Design review of a minibinder against a Methanomicrobiales nucleotidyltransferase domain-containing protein

Target sequence: MDEIRAFASVVRARFRIDRIILFGSVASGTLHEGSDIDLIVVGDFSGRFHQRIAALLDLTDLPVEPLCYTPEEFRHLLDEQNTFILSALSEGIDL

Starting binder, 72 residues: MSAEELVEKYYEEFLKLFREKSSKNPDPKKESTYKYFFNNAEDMYEDFKKGEFSPELAARLIRKFLKFLEAQ

Predicted structure:
């Protein structure tokens, strides 16, 4: 957990971030060797979705899987009641 | 298997599952989810084919999108 929060701090230092949400197996406490660290990151990103992810992966050697949204994109997904986002928020931990 | 071959394999599997989920689930909320993953996977595959995105990262991300889609 400390390493994940340290990564979140590095991300906040490099980008203007609204939210970072830890979800998936690490958030639910089903930790096992090789578990991915699933993150939703809401902030002032530009470029294509996969390019944003690559930029965050360059900041750490941790096995993170960050899904990066702009605030407008995130709001739109919530307005559409996107089931993936709603499920991740229901189990997620704000960092 | 090479990273490029894995991208093609995972993308084919992703498209198959996307079509299956979309045809069986008319719920607009689930359609938003499926379409979102599809659009992002399509963008990434496009950049991969142009040589503009790492094959290793593309394989990793498409596999992750496939797993998220399976859970829906």
């Amino acid at each position: 957990m400390d390493e994940i929060r340290a990564f979140a701090s590095v991300v906040r230092a490099r980008f203007r971030i609204d939210r970072i949400i830890l979800f998936g197996s690490v958030a639910s406490g089903t930790l096992h060797e090789g578990s991915d660290i699933d993150l939703i990151v809401v902030g002032d990103f530009s470029g294509r979705f996969h390019q944003r992810i690559a930029a965050l992966l360059d900041l750490t050697d941790l096995p993170v899987e960050p899904l990066c949204y702009t605030p407008e994109e995130f709001r739109h997904l919530l307005d559409e009641q996107n089931t993936f986002i709603l499920s991740a928020l229901s189990e997620g931990i704000d960092l | 298997m090479s990273a490029e071959e894995l991208v093609e394999k995972y993308y084919e599997e992703f498209l198959k599952l996307f079509r299956e989920k979309s045809s069986k689930n008319p719920d607009p909320k689930k359609e938003s989810t499926y379409k979102y993953f599809f659009n992002n996977a399509e963008d990434m595959y496009e950049d991969f084919k142009k040589g503009e995105f790492s094959p290793e990262l593309a394989a990793r991300l498409i596999r992750k999108f496939l797993k998220f889609l399976e859970a829906q």

The site has a hydrophobic centre formed by target Phe49, Ile53, Leu67 and Phe84. Around it lie the target's Arg48 and His50, an acidic patch of Asp36, Asp38 and Glu65, and a polar stretch from Glu80 to Thr83. The binder meets this surface mainly with helices 2 and 3. All structures and changes in binding described here come from computation, not experiment.

1. K64H, in binder helix 3, reduces predicted binding relative to the starting design. Lys64 forms salt bridges with target Asp36 and Asp38, whereas the shorter, mostly neutral histidine keeps only the contact with target Glu65. Losing those charge pairs with nothing in return probably accounts for the drop.

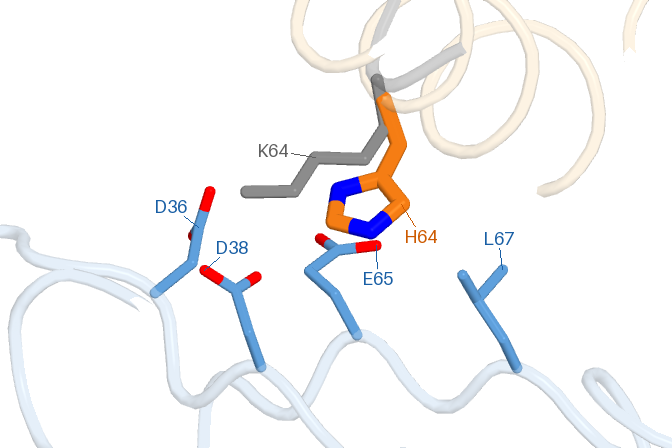
K64H beside target Asp36, Asp38 and Glu65, with the old side chain in gray, the new one in orange and target residues in blue. Dashes in these pictures mark polar contacts in a single prediction; the text goes by what most predictions agree on, which may be fewer bonds.

2. With R60N and Q72V, predicted affinity falls. In helix 3, Arg60 reaches target Leu57, the Val64 backbone and the Glu65 carboxylate, while Asn60 manages only a hydrogen bond to Glu65. At the binder's C-terminus, Val72 still touches target Phe84 but loses the hydrogen bond to Thr83. Either loss could be responsible.

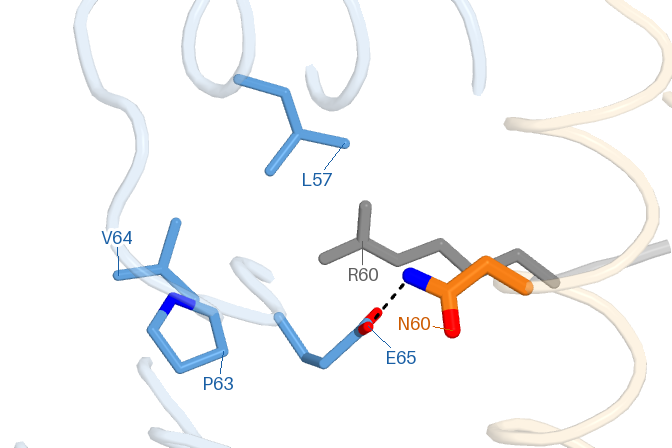
R60N with target Leu57, Val64 and Glu65.

3. S23R and N40Y improve predicted binding, and this variant becomes the running best. Position 23, in helix 1, has no lasting target contact before or after. In helix 2, Tyr40 lies against target Phe49 as Asn40 did, and binder Tyr36 trades contact with target Tyr69 for hydrogen bonds to His76 and Glu80. Aromatic packing at position 40 is a plausible cause, though neither swap is tested alone.

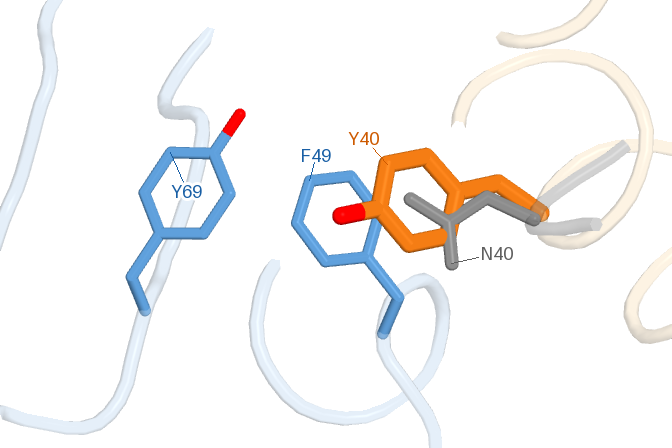
N40Y next to target Phe49 and Tyr69.

4. Predicted affinity falls sharply with K29F and F65V. Phe29, in helix 2, stays against target Gln81 but gives up the lysine's hydrogen bond to it and its contact with Thr83. Val65, in helix 3, no longer reaches target Phe49. A gap in the hydrophobic centre may be the larger cost, but the variant cannot separate the two.

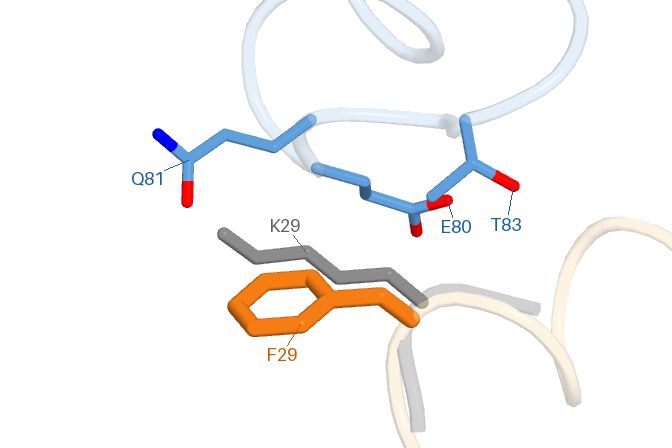
K29F near target Glu80, Gln81 and Thr83.

5. K64N raises predicted affinity and is carried forward. Like histidine, Asn64 gives up the salt bridges to target Asp36 and Asp38 and stays against Glu65. Here, however, binder Lys67 picks up a salt bridge to Asp36, and binder Phe37 and Phe65 gain contact with target Leu67 and Ile53, respectively. These compensations may explain why asparagine and histidine fare differently.

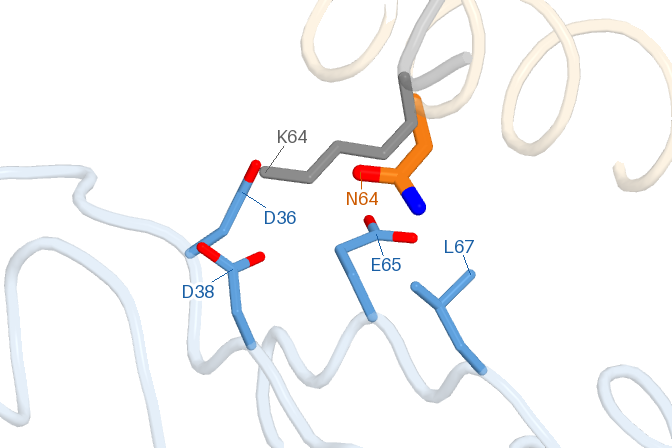
K64N facing target Asp36, Asp38 and Glu65.

6. F68Y leaves predicted binding essentially unchanged and is not adopted. Either ring at this helix 3 position rests against target Phe23, Asp38, Leu67 and Phe84. The tyrosine hydroxyl adds a hydrogen bond to Asp38, which may only repay the cost of removing water from both groups.

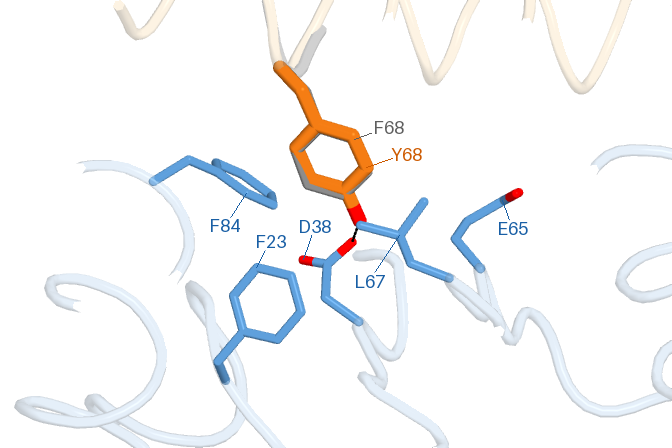
F68Y among target Phe23, Asp38, Leu67 and Phe84.

7. With Y40K, predicted binding is reduced. Lys40 still touches target Phe49, but a flexible, charged chain is probably a poorer partner for that ring than tyrosine. Along the same helix, binder Thr33 and Tyr36 lose their hydrogen bonds to target Asn82 and Glu80.

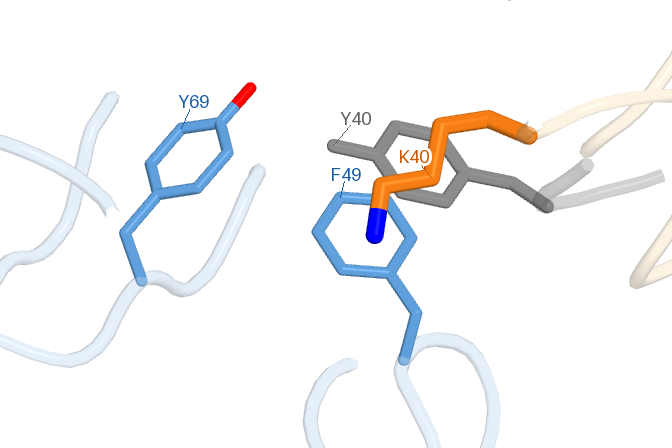
Y40K beside target Phe49 and Tyr69.

8. K29F with F68Y leaves predicted affinity about level, so the running best stands. Phe29 touches target Gln81 as well as Thr83, and Tyr68 again bonds to target Asp38. Since F68Y alone is neutral, position 29 seems to tolerate phenylalanine. That points toward F65V as the harmful swap in variant 4, although the background differs.

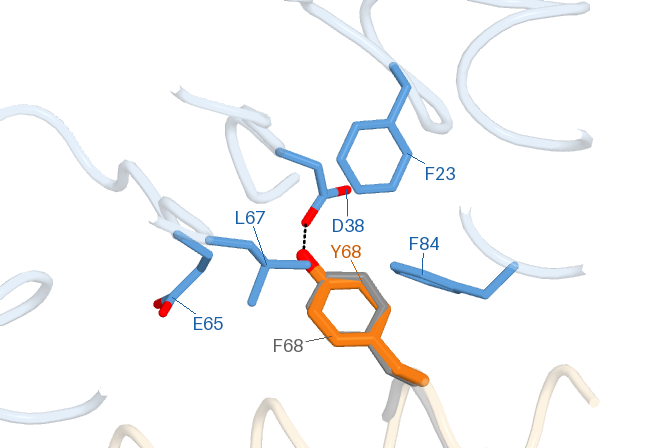
F68Y with target Phe23, Asp38, Leu67 and Phe84.

9. L57M produces no clear change in predicted binding and is set aside. The binder's Leu57, in helix 3, only grazes target Ala54 and Leu57, while methionine settles against both. Binder Arg60 meanwhile loses its salt bridge to target Glu65, which may offset the closer packing.

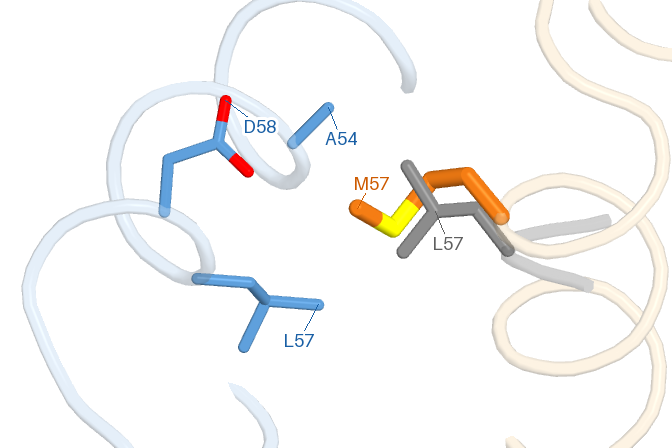
L57M near target Ala54, Leu57 and Asp58.

10. F37M and F53H together greatly reduce predicted binding. In the running best, Phe37 of helix 2 covers target Leu67 and Phe84, and Phe53, in the following loop, lies against target His50 and Ala54. The variant cannot be placed reliably on the target, so its contacts are unknown. Weaker hydrophobic packing at either position is a reasonable guess.

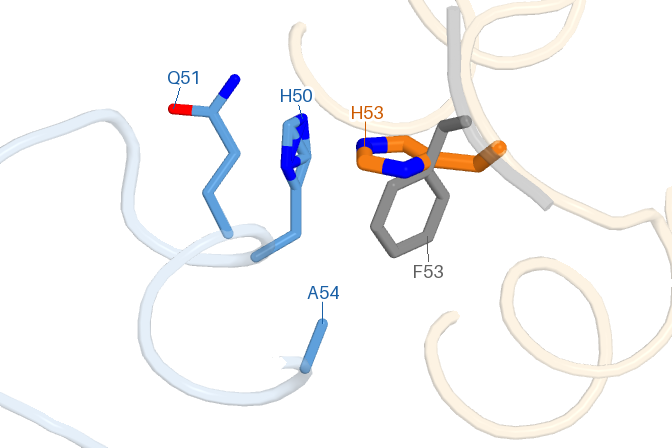
F53H with target His50, Gln51 and Ala54.

11. Predicted binding is about the same with K67R and F68Y, and the pair is not kept. Lys67, in helix 3, already pairs with target Asp36 and Asp38. Arginine preserves both salt bridges and adds packing against Asp36, while Tyr68 repeats its bond to Asp38. Either positive side chain appears to suit this patch.

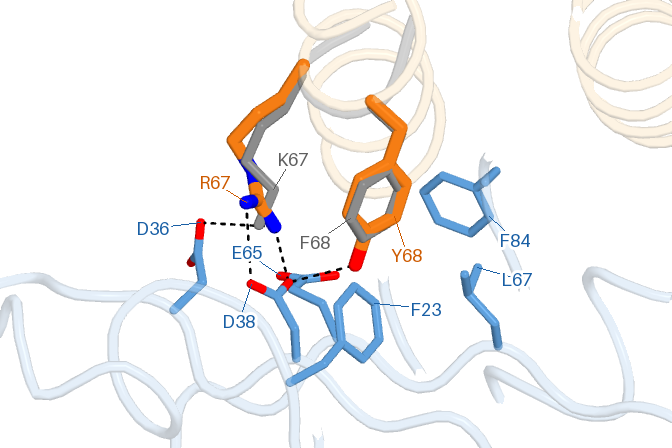
K67R and F68Y with target Phe23, Asp36, Asp38 and Phe84.

12. With M44R and F65Y, predicted affinity falls steeply. Beforehand, Met44 of helix 2 touches target His50, and binder Phe65 sits against target Phe49 and Ile53. No dependable model of the new complex emerges. A positive charge near target Arg48 or a hydroxyl in the hydrophobic centre could each be costly, but both explanations are conjecture.

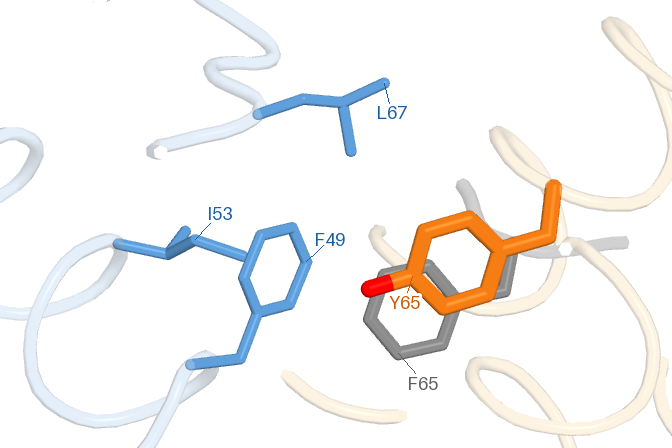
F65Y among target Phe49, Ile53 and Leu67.

13. F37H causes a large reduction in predicted binding. His37 gains a hydrogen bond to target Tyr69 but abandons the phenylalanine's contacts with Leu67 and Phe84, and binder Phe65 loses target Ile53. The polar bond seems a poor substitute for nonpolar packing. This single swap shows that position 37 is sensitive, without settling which swap does the damage in variant 10.

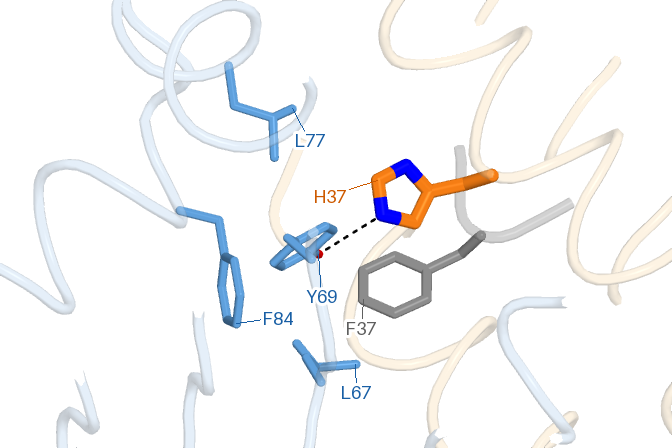
F37H with target Leu67, Tyr69, Leu77 and Phe84.

14. Predicted affinity rises with M44A and F68Y, and both enter the running best. Ala44 keeps contact with target His50 despite its size, and Tyr68 adds its hydrogen bond to target Asp38. Binder Asp43 exchanges a backbone hydrogen bond with target Arg48 for a salt bridge, though binder Lys50 now brings a like charge near that arginine. Because F68Y alone is neutral, the gain presumably needs Ala44, by itself or together with the tyrosine.

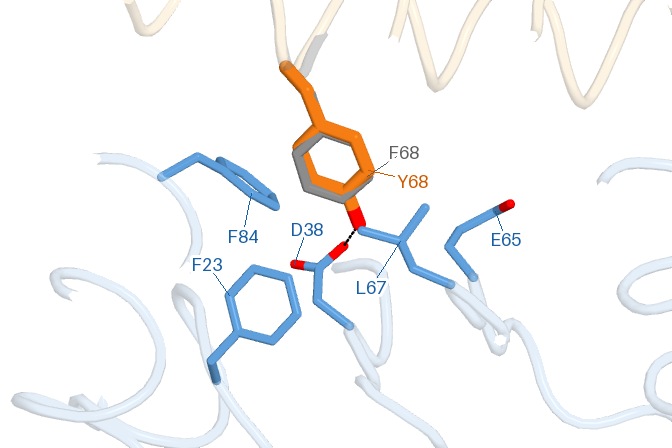
F68Y beside target Phe23, Asp38, Leu67 and Phe84.

15. Y40K, made on the new running best, strongly reduces predicted binding. Lys40 retains contact with target Phe49, while binder Thr33 shifts its hydrogen bonding from target Asn82 to Thr83 and leaves Phe84. As in variant 7, the tyrosine may both cover Phe49 and help seat helix 2.

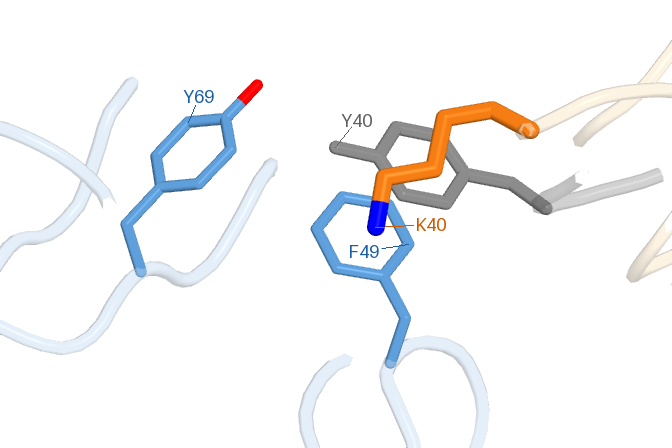
Y40K with target Phe49 and Tyr69.

16. With K30L, predicted binding is effectively unchanged, and Lys30 stays. Lysine and leucine alike only brush target Thr83 from helix 2, which probably explains why the charge matters so little. Binder Thr33 loses contact with target Phe84 at no evident cost.

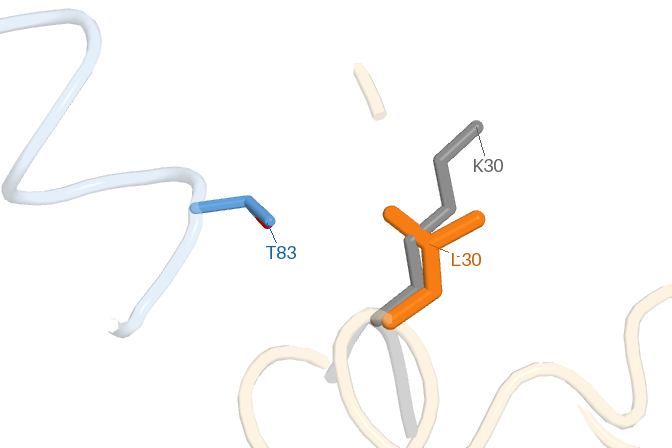
K30L near target Thr83.

17. Y40K combined with K67E sends predicted affinity far down. Lys40 remains on target Phe49, with the same shift in hydrogen bonding at binder Thr33. Glu67 forfeits the salt bridges to target Asp36 and Asp38 and puts a negative charge beside Asp36. Repulsion is likely, but Y40K alone already causes a large fall, so the share due to K67E is unknown.

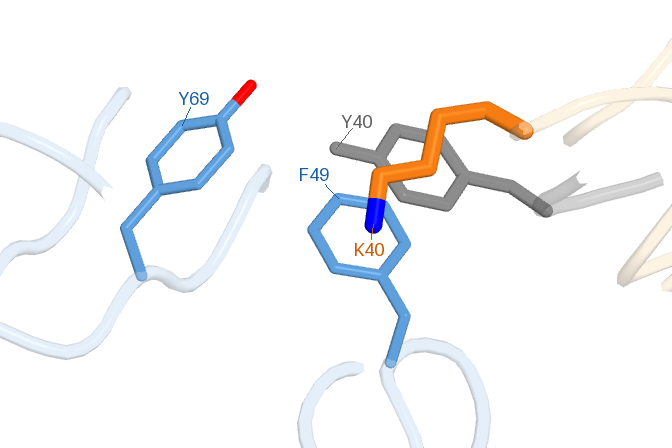
Y40K next to target Phe49 and Tyr69.

18. K9I leaves predicted affinity about where it was and is not retained. Neither side chain makes a persistent target contact from helix 1, so the swap has no apparent way to alter the interface directly.

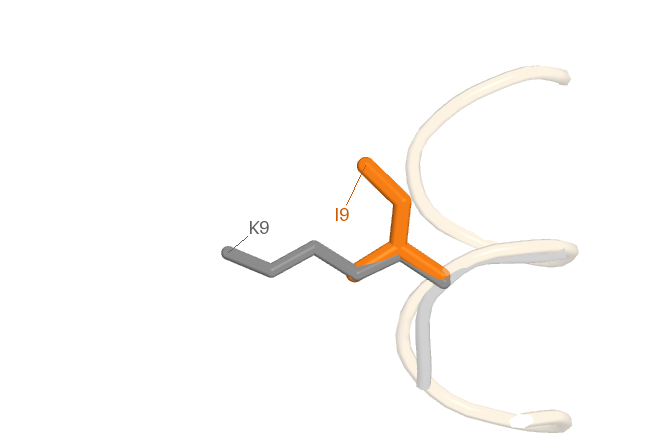
K9I, with no target residue close enough to be drawn.

19. With Y40K and N64K, predicted binding is greatly reduced. Lys64 recovers its original salt bridges to target Asp36 and Asp38. Lys40 still touches target Phe49, but binder Thr33 and Tyr36 lose their bonds to target Asn82 and Glu80. The restored charge pairs evidently do not make up for removing Tyr40.

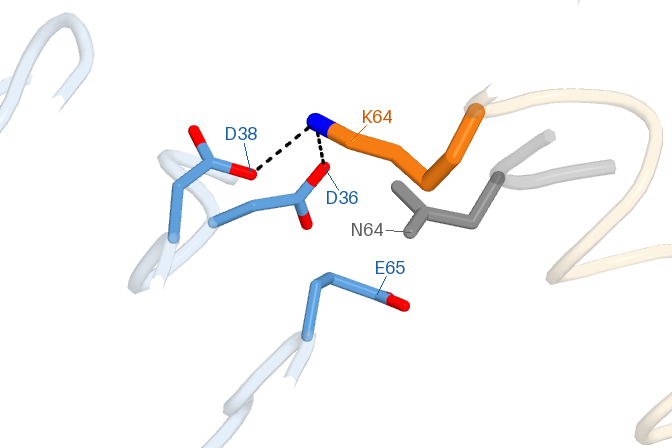
N64K facing target Asp36, Asp38 and Glu65.

The best design overall is variant 14, which carries S23R, N40Y, M44A, K64N and F68Y. Its predicted binding is much improved over the start, and its interface is modelled with confidence.

Final sequence: MSAEELVEKYYEEFLKLFREKSRKNPDPKKESTYKYFFNYAEDAYEDFKKGEFSPELAARLIRNFLKYLEAQ

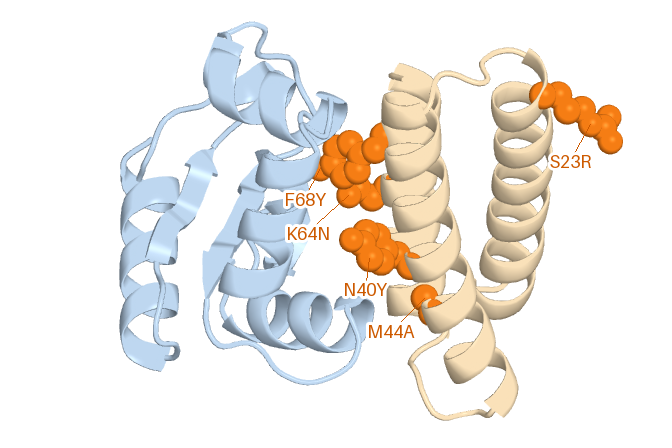
The final complex, with the target in pale blue, the binder in pale orange and side chains that differ from the start as orange spheres.

The predictions favor aromatic side chains over the target's hydrophobic centre: binder Phe37 on Leu67 and Phe84, Tyr40 on Phe49, and Phe65 on Phe49 and Ile53. Single swaps support the first two, while the case for Phe65 rests on paired swaps. Binder position 68 accepts phenylalanine or tyrosine, and tyrosine there is favored in combination with a small alanine at 44.

At the target's acidic patch, the favored binder has asparagine at 64 and lysine or arginine at 67, and it retains Arg60 opposite Glu65. Binder Asp43, Glu46 and Asp47 pair with target Arg48, though no variant tests them. Binder positions 9, 29, 30 and 57 appear tolerant, with no gain from the swaps tried.

The predictions argue against histidine at binder position 37 or 64 and lysine at 40. Less certainly, they disfavor a smaller or more polar residue at 65 and an acid at 67. An added hydrogen bond or salt bridge does not by itself ensure higher predicted affinity, least of all when aromatic packing is given up alongside it.